Target, the plasmid stabilization system protein from Croceibacter: MTKHSIFWTEVAAKDSLRILNIVRHEETFESYLELKKTLKHAEGLISRFPKLFPKSSSYGKLHTLKLRADLRLIYLADIEATVIISIIKESKEEH

Starting antibody Fv, numbered sequentially along each chain: VH: QITLKESGPTLVKPTQTLTLTCTFSGFSLDEDDVLVSWIRQPPGKALEWLALIPTPFPMYNNPSLKSRLTVTKDTSKNQVVLTMTNMDPVDTATYYCARLSDNGSFDYWGQGTLVTVSS VL: DIQMTQSPSSLSTSVGDRVTITCRASQGDDDIDAWYQQKPGKAPKLLIYEESKLQSGVASRFSGSGSGTDFTFTISSLQPEDVATYFCQQPQEGRITFGQGTKLEIK

Co-folded model of the target and the binder:
């Protein structure tokens, strides 16, 4: 089977670092390690199943992968590759 | 040799919770780049996809099913468990677990288990 | 919402005849389609994956083709053991969808 190559935008790479840092300092070290595993697993899934996850009504043709209750990964499944566009963390204080 | 088998009750009363277990062998969820799905088929009707695991957050078919379904895994036992709350006679169906391969098809299926929901 | 429409819903024909079943998605331009055979009392069996690829151990009389929203499944020469219900499957976008099925019988 042909797996998609995965590319990260500069924005997405910065998002991942920022969110990992927040989790490391505001949650447990265990949560930080689990998030790293989750990101790697998600990357593998969208490489193998680029169209598996639903498209967002808010983002048109972009797909949304729910990483955990408060985290979503936004990506584009192109013909040749999959591009991770951003990672969104929802604030617990947000209504 | 790849096998899957569904186990659990075959008769459930309305409003009760159904718990089904898929036990599989010949592959690993952590190592083989595959997913396990629950699929049901009411007698004489089309197949209906219910849920898919392991994804980071389990995927469920639609909002009404999502509110009633929980899917979990036990990697050490090679098991995937479906819990479905508030069963109704319309949920009467044969329940299958099946393996979703990386080509997007279900290449191996369990034999299925008929679950009857009657008052 | 993606709906899959199979045509025909049932078919009765003779041994040796060519059988054609079509599956149309209500929307989408996805390129992955699979076909399953289901005999009474048994689980579905995968025949065709990725539109036209034959699953291991499946007879060469079965074939698939198509693209976009229109997909075709063919049995080149019907055999008695091919009496079954046949289902298509469309690729996901958060949902895996099966066709309603085509019941195939021999006259």
């Amino acid at each position: 089977m042909t797996k998609h190559s995965i590319f990260w935008t500069e924005v997405a790479a910065k998002d991942s670092l920022r969110i990992l840092n927040i989790v490391r300092h505001e949650e447990t070290f265990e949560s930080y390690l689990e998030l790293k595993k989750t990101l790697k697993h998600a990357e593998g899934l969208i490489s193998r199943f680029p169209k598996l996850f639903p498209k967002s009504s808010s983002y048109g043709k972009l797909h949304t992968l729910k990483l955990r209750a408060d985290l979503r990964l936004i990506y584009l499944a192109d013909i040749e590759a999959t591009v991770i566009i951003s990672i969104i963390k929802e604030s617990k204080e947000e209504h | 040799q790849i096998t899957l088998k569904e186990s659990g009750p075959t008769l459930v009363k309305p409003t009760q919770t159904l718990t089904l277990t898929c036990t599989f062998s010949g592959f690993s969820l952590d190592e083989d780049d595959v997913l396990v799905s629950w699929i049901r088929q009411p007698p004489g009707k089309a197949l209906e996809w219910l849920a898919l695991i392991p994804t980071p957050f389990p995927m469920y078919n639609n909002p009404s099913l999502k509110s009633r379904l929980t899917v979990t895994k036990d990697t050490s036992k090679n098991q995937v468990v479906l819990t479905m709350t508030n069963m109704d006679p319309v949920d009467t169906a044969t329940y299958y677990c099946a393996r979703l391969s990386d080509n997007g098809s279900f290449d191996y299926w369990g034999q299925g288990t008929l679950v009857t929901v009657s008052s | 919402d993606i709906q899959m429409t199979q045509s025909p819903s049932s078919l009765s024909t003779s041994v040796g005849d060519r059988v054609t079943i079509t599956c149309r998605a209500s929307q989408g331009d996805d390129d992955i389609d699979a076909w399953y055979q289901q005999k009474p009392g048994k689980a579905p069996k995968l025949l065709i994956y990725e539109e036209s690829k034959l699953q291991s151990g499946v007879a060469s009389r079965f074939s698939g083709s198509g693209s976009g929203t229109d997909f075709t499944f063919t049995i080149s020469s019907l055999q008695p053991e091919d009496v079954a219900t046949y289902f298509c499957q469309q690729p996901q976008e958060g949902r895996i969808t099966f066709g309603q099925g085509t019941k195939l019988e021999i006259k």

All structures and binding outcomes here are predictions, with no experimental measurements behind them.

## Variant 1

For heavy M59I + heavy D102E, the predicted result was a loss of binding relative to the starting design. Isoleucine kept methionine's contacts with target L52 and F53. The longer glutamate stayed against target F49 but left M1 and R48, while heavy P56 lost target L65. The thinner packing may explain the loss, though neither mutation was tested alone. The start remained the working design.

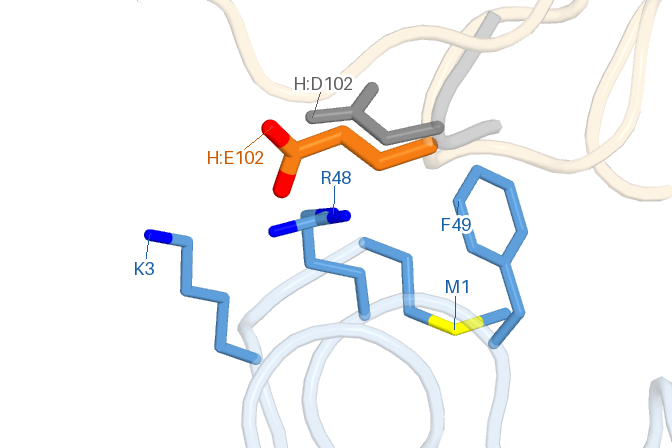
Heavy D102E beside target M1, K3, R48 and F49, with the old side chain gray, the new one orange and target residues blue. In every panel, a dashed line is a polar contact in that particular model; the text goes by what most predictions agree on, which may be fewer bonds.

## Variant 2

The light D30Y + light E50F variant was predicted to bind far less tightly than the working design. Light D30 had formed a salt bridge with target K51, whereas light E50 had no consistent partner. With both acids replaced by aromatic rings, the binder could not be placed reliably. Losing negative charge near a lysine may have contributed. The pair was dropped.

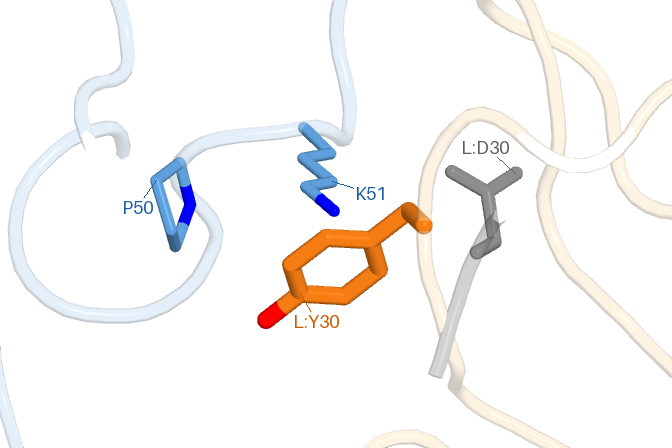
Light D30Y near target P50 and K51, with the variant laid onto the earlier pose.

## Variant 3

Carrying heavy F57Y + light P91A, the binder outperformed the working design in predicted binding. Tyrosine preserved the ring's packing against target K66 and R68 and also reached A69. Its ring can lie along the long stems of basic side chains, while its hydroxyl suits an exposed edge.

Light A91 grazed target L52, where proline had made no stable contact. Elsewhere, heavy D102 gained a salt bridge with target R48, although heavy P56 lost target L65 and heavy M59 lost target L52. The credit could not be divided, and both mutations entered the working design.

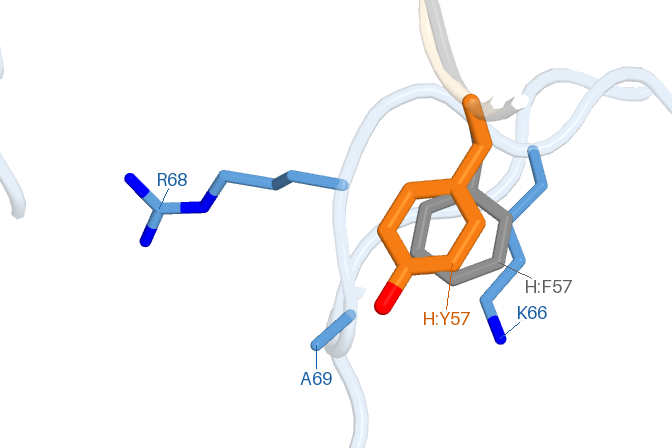
Heavy F57Y with target K66, R68 and A69.

## Variant 4

Heavy T55Y + light G94F gave a much worse predicted binder and was discarded. Heavy T55 had rested against target L45 and F53, and light G94 had made a backbone hydrogen bond with target L52. No dependable pose emerged afterward. Large rings may have crowded these close approaches, or the light loop may have needed glycine's backbone freedom.

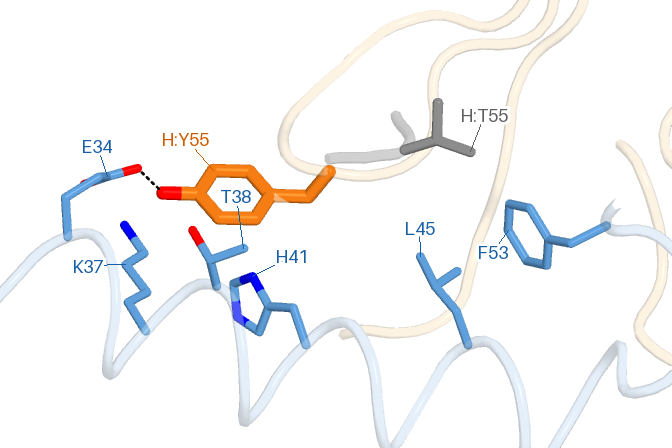
Heavy T55Y among target residues including T38, H41, L45 and F53.

## Variant 5

Applied to the working design, heavy P54N + light E93N favored binding in the prediction. Heavy P54 had only brushed target H41 and L45, but asparagine made a backbone hydrogen bond to H41. Light N93 gave up glutamate's salt bridge with target K55, yet still lay against that lysine and kept the backbone hydrogen bonds to target K51 and L52. Heavy P56 lost target T38.

The new bond to the target helix plausibly outweighed these losses, although neither mutation was isolated. Both were carried forward.

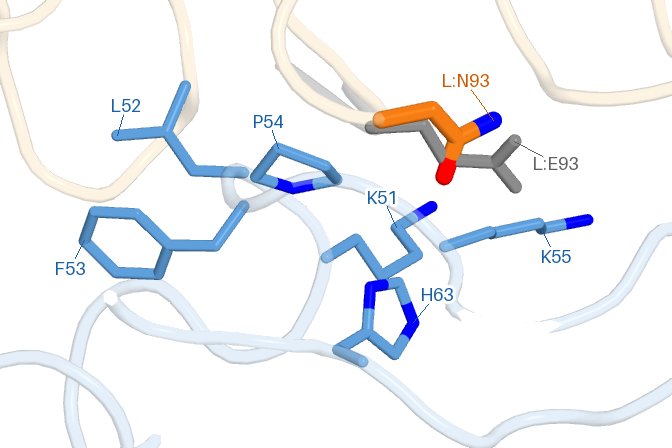
Light E93N beside target K51 through K55 and H63.

## Variant 6

Once heavy D102E + light Q92V was introduced, the modelled interaction weakened. Heavy E102 retained the salt bridge with target R48 but lost target F49. Light Q92 had lain along target K51, whereas the shorter valine only skimmed K51 and L52. A new salt bridge from light D29 to target K55 apparently did not make up for the lost packing, and the pair was set aside.

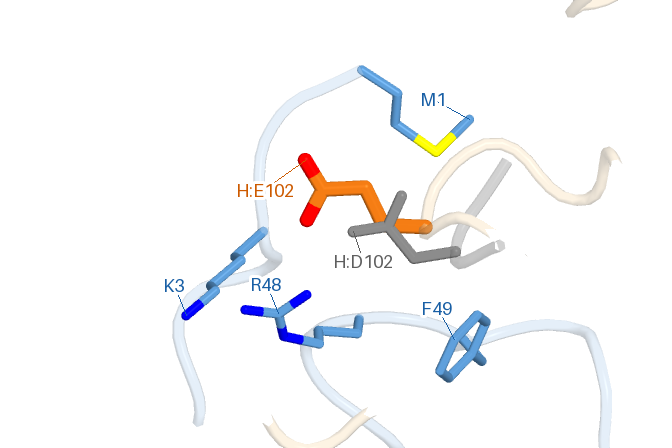
Heavy D102E with target M1, K3, R48 and F49.

## Variant 7

For heavy D102E + light I32L, computed binding was level with the working design. This time glutamate preserved both the salt bridge to target R48 and the packing against R48 and F49. Light position 32 had no regular target contact with either side chain. The longer acid thus seemed tolerable when the surrounding contacts survived, but neither mutation was adopted.

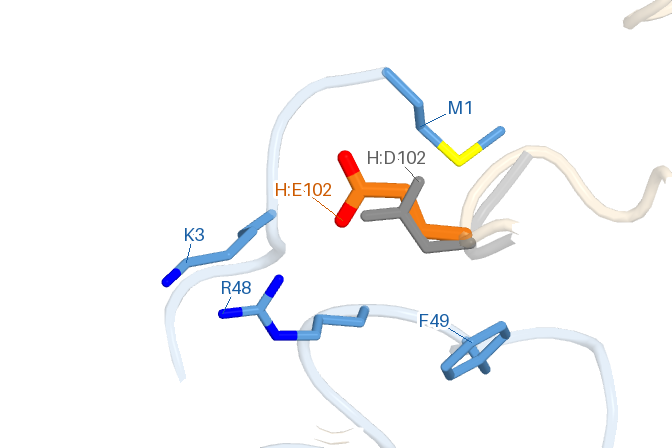
Heavy D102E near target M1, K3, R48 and F49.

## Variant 8

The heavy L35P + heavy P58N variant was expected to bind much less tightly than the working design. Heavy P35 kept leucine's contact with target F49 but lost L45. Heavy N58 reached target F53 and L65, where proline had no steady partner.

Around it, heavy N54 exchanged its hydrogen bond to target H41 for contact with F53, heavy T55 lost target F53, and heavy P56 lost target H41. This rearrangement of the loop's contacts probably cost more than it gained, and the pair was rejected.

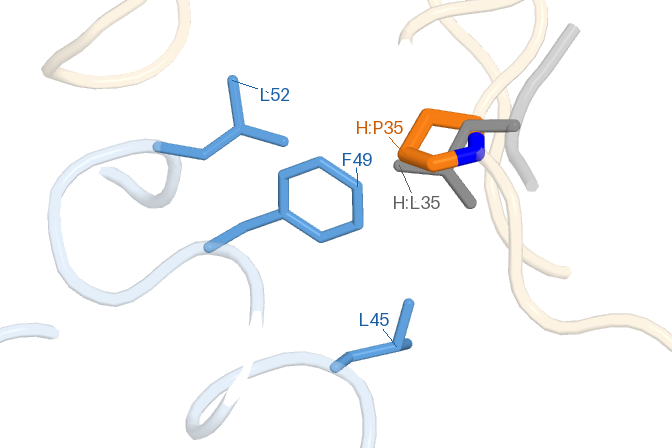
Heavy L35P with target L45, F49 and L52.

## Variant 9

With light I32L + light Q92V, the binder roughly matched the working design in predicted binding and did not replace it. Light position 32 again found no lasting partner, and valine traded glutamine's packing against target K51 for glancing contact with K51 and L52. Light Q92V and heavy D102E had now each been tolerated alongside light I32L, suggesting that the loss in variant 6 arose from combining them.

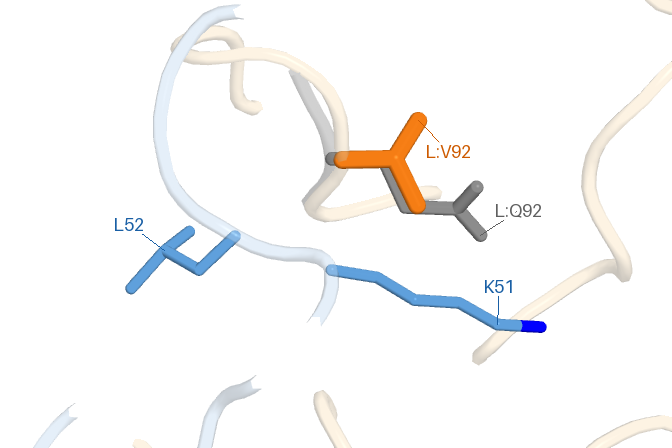
Light Q92V beside target K51 and L52.

## Variant 10

Heavy Y57D + light Q92E made a worse predicted binder and was not kept. Tyrosine had spanned target K66, R68 and A69, but aspartate reached only R68. Light E92 lay against target K51 as glutamine had. Neither new acid formed a salt bridge despite its basic neighbors, so covering this target strand appeared to matter more than complementing its charge.

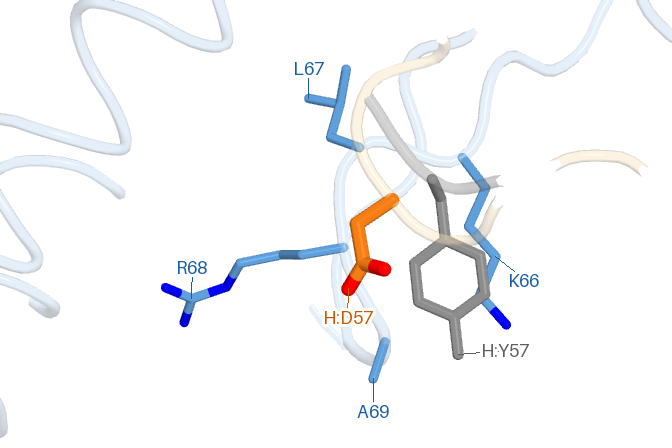
Heavy Y57D with target K66, L67, R68 and A69.

## Variant 11

Heavy L35P + light N93D was computed to be about neutral for binding, leaving the working design unchanged. Here proline retained both of leucine's partners, target L45 and F49, and heavy T55 also gained L45. Proline alone therefore seemed insufficient to explain variant 8. Light D93 kept the backbone bonds to target K51 and L52 and added a salt bridge to K55, with no net benefit for the pair.

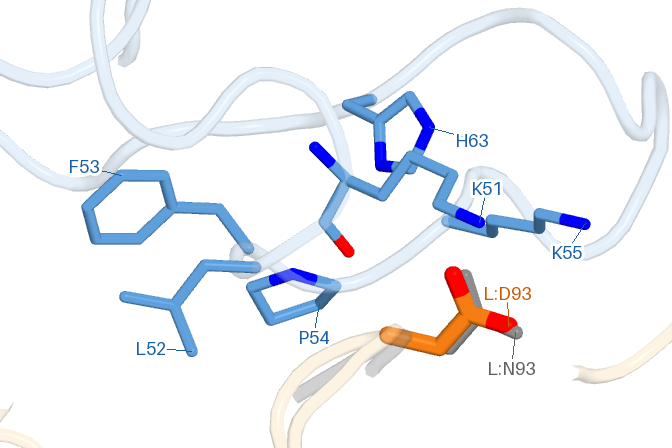
Light N93D beside target K51 through K55 and H63.

## Variant 12

With heavy M59F + light N93F in place, the predicted interaction weakened sharply, and both were discarded. Heavy position 59 had no persistent target contact before or after. Light F93 maintained the backbone bonds to target K51 and L52 and the packing against K55, and additionally reached target H63. These contacts did not explain the loss.

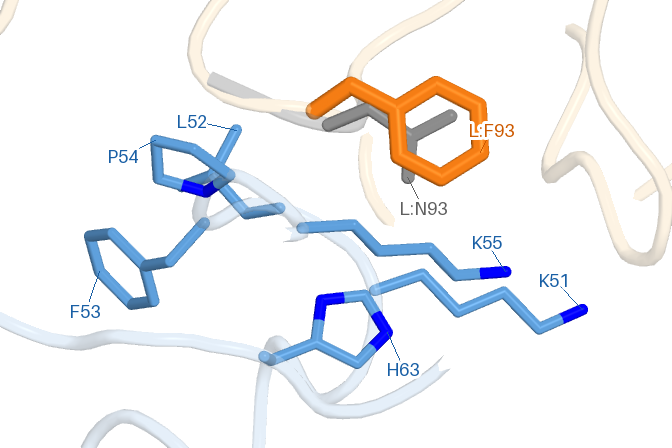
Light N93F with target K51 through K55 and H63.

## Variant 13

For heavy T55N + heavy Y57Q, the outcome was a large loss of predicted binding. Heavy position 55 left target F53 to rest against H41 and make a backbone hydrogen bond there, while heavy N54 lost its own bond to that histidine. Glutamine only grazed the target strand that tyrosine had covered, and heavy P56 lost target L45. The polar amides seemed poor substitutes for the earlier packing, and neither was retained.

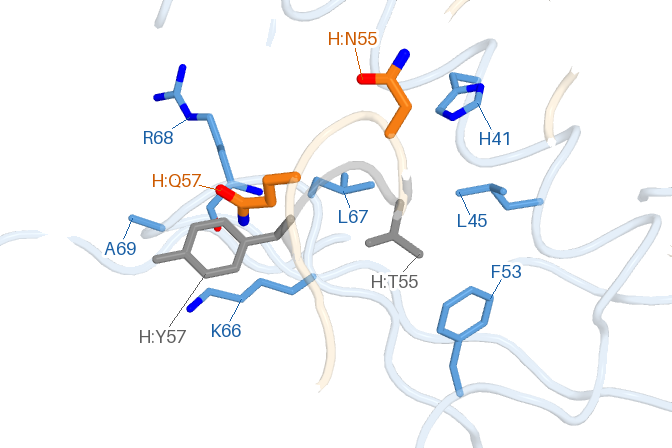
Heavy T55N + heavy Y57Q with target H41, L45, F53 and K66 through A69.

## Variant 14

The heavy P56Q + light Q92Y variant was modelled as binding far less tightly and was dropped. Heavy P56 had nestled among target H41, L45, L65 and L67, bridging helix and strand, whereas glutamine held none of them. Heavy L35, N54 and T55 also lost contacts. Light Y92 stayed against target K51 and added a hydrogen bond to K55, which apparently could not offset the loss of a compact, nonpolar anchor.

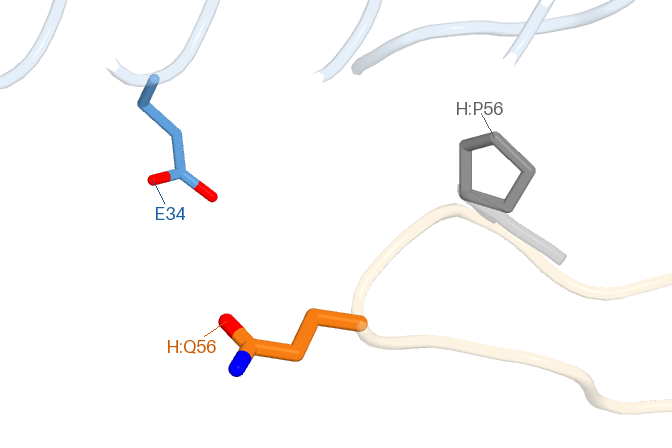
Heavy P56Q near target E34, with the old binder laid onto the new pose.

## Variant 15

Carrying heavy D32S + heavy L35F, the binder fell far short of the working design in predicted binding. Leucine had sat against target L45 and F49, but phenylalanine met H41, G44, L45 and R48 in a shifted pose. Heavy position 32, previously unengaged, made a backbone hydrogen bond to target H41.

Other contacts formed too, but heavy T55, P56 and D102 lost their packing against target F53, L45 and R48, respectively. The larger ring may have pushed the interface out of register. Neither mutation was kept.

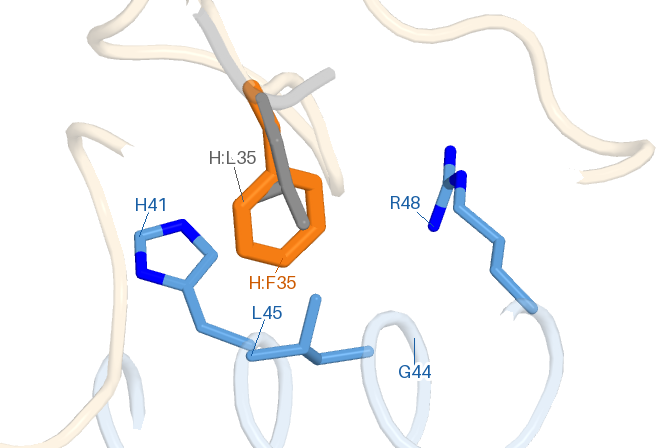
Heavy L35F with target H41, G44, L45 and R48, with the old binder laid onto the new pose.

## Variant 16

Heavy D33L + heavy L35W yielded a far worse predicted binder and was rejected. Heavy D33 had made only marginal contact with target R48 and F49, while heavy L35 had fitted against target L45 and F49. The variant's placement was too uncertain to assign contacts, though excess bulk from tryptophan would be consistent with the phenylalanine result.

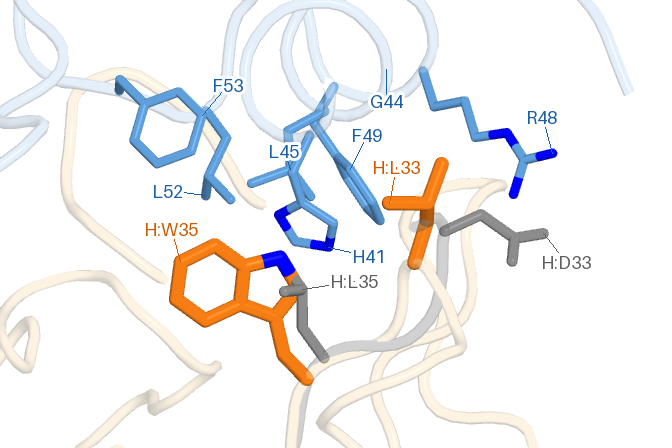
Heavy D33L + heavy L35W among target residues including L45, R48 and F49.

## Variant 17

Applied to the working design, heavy T55L + light R95N left predicted binding about the same and was not adopted. Leucine kept threonine's contact with target F53 and added L45, but heavy L35 lost L45, so the packing may simply have been redistributed. Heavy P56 regained target T38. Light position 95 only brushed target L52 with either side chain.

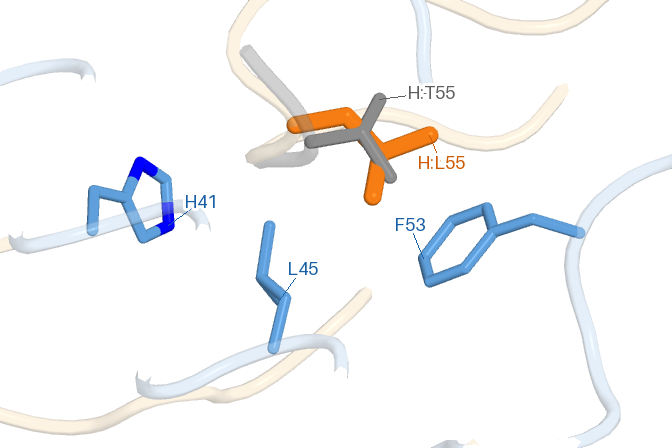
Heavy T55L with target H41, L45 and F53.

## Variant 18

Once heavy L35T + light D30E was introduced, the computed interaction weakened greatly, and the pair was discarded. No trustworthy pose remained. Because light D30 had no stable contact in the working design, suspicion fell on replacing leucine with a smaller, polar threonine against hydrophobic target L45 and F49, although that mutation was not isolated.

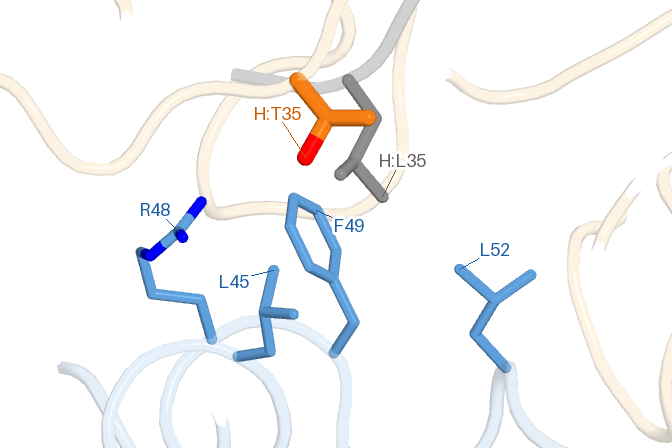
Heavy L35T with target L45, R48, F49 and L52.

## What the predictions favored

The best design was variant 5, which carried heavy P54N + heavy F57Y + light P91A + light E93N and was predicted to bind far better than the start.

Final sequence: VH: QITLKESGPTLVKPTQTLTLTCTFSGFSLDEDDVLVSWIRQPPGKALEWLALINTPYPMYNNPSLKSRLTVTKDTSKNQVVLTMTNMDPVDTATYYCARLSDNGSFDYWGQGTLVTVSS VL: DIQMTQSPSSLSTSVGDRVTITCRASQGDDDIDAWYQQKPGKAPKLLIYEESKLQSGVASRFSGSGSGTDFTFTISSLQPEDVATYFCQQAQNGRITFGQGTKLEIK

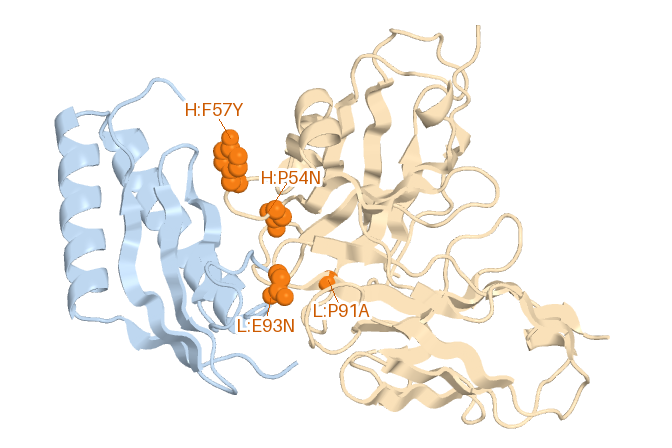
The final complex, with the target pale blue, the binder pale orange and side chains differing from the start as orange spheres.

On the heavy chain, the predictions favored moderately sized nonpolar residues against the target helix and its adjoining loop: L35 against target L45 and F49, and L100 against F49. They also favored N54 hydrogen bonding to target H41, threonine or leucine at 55 against target F53, P56 between helix and strand, and Y57 across target K66, R68 and A69. An acid at heavy 102 paired with target R48, with aspartate the safer choice.

On the light chain, N93 and G94 held the target loop at K51 and L52 through backbone hydrogen bonds, supported by light Q92 against target K51 and light E50 bonding to the backbone of target M1. Asparagine or aspartate suited light 93, and a salt bridge to target K55 appeared optional.

The predictions disfavored variants with aromatic rings or threonine at heavy 35, glutamine at heavy 56, no ring at heavy 57, or new rings at heavy 55 and light 93 or 94. Since mutations came in pairs, each warning remained an inference, but together they favored preserving close packing and backbone bonds over adding bulk or charge.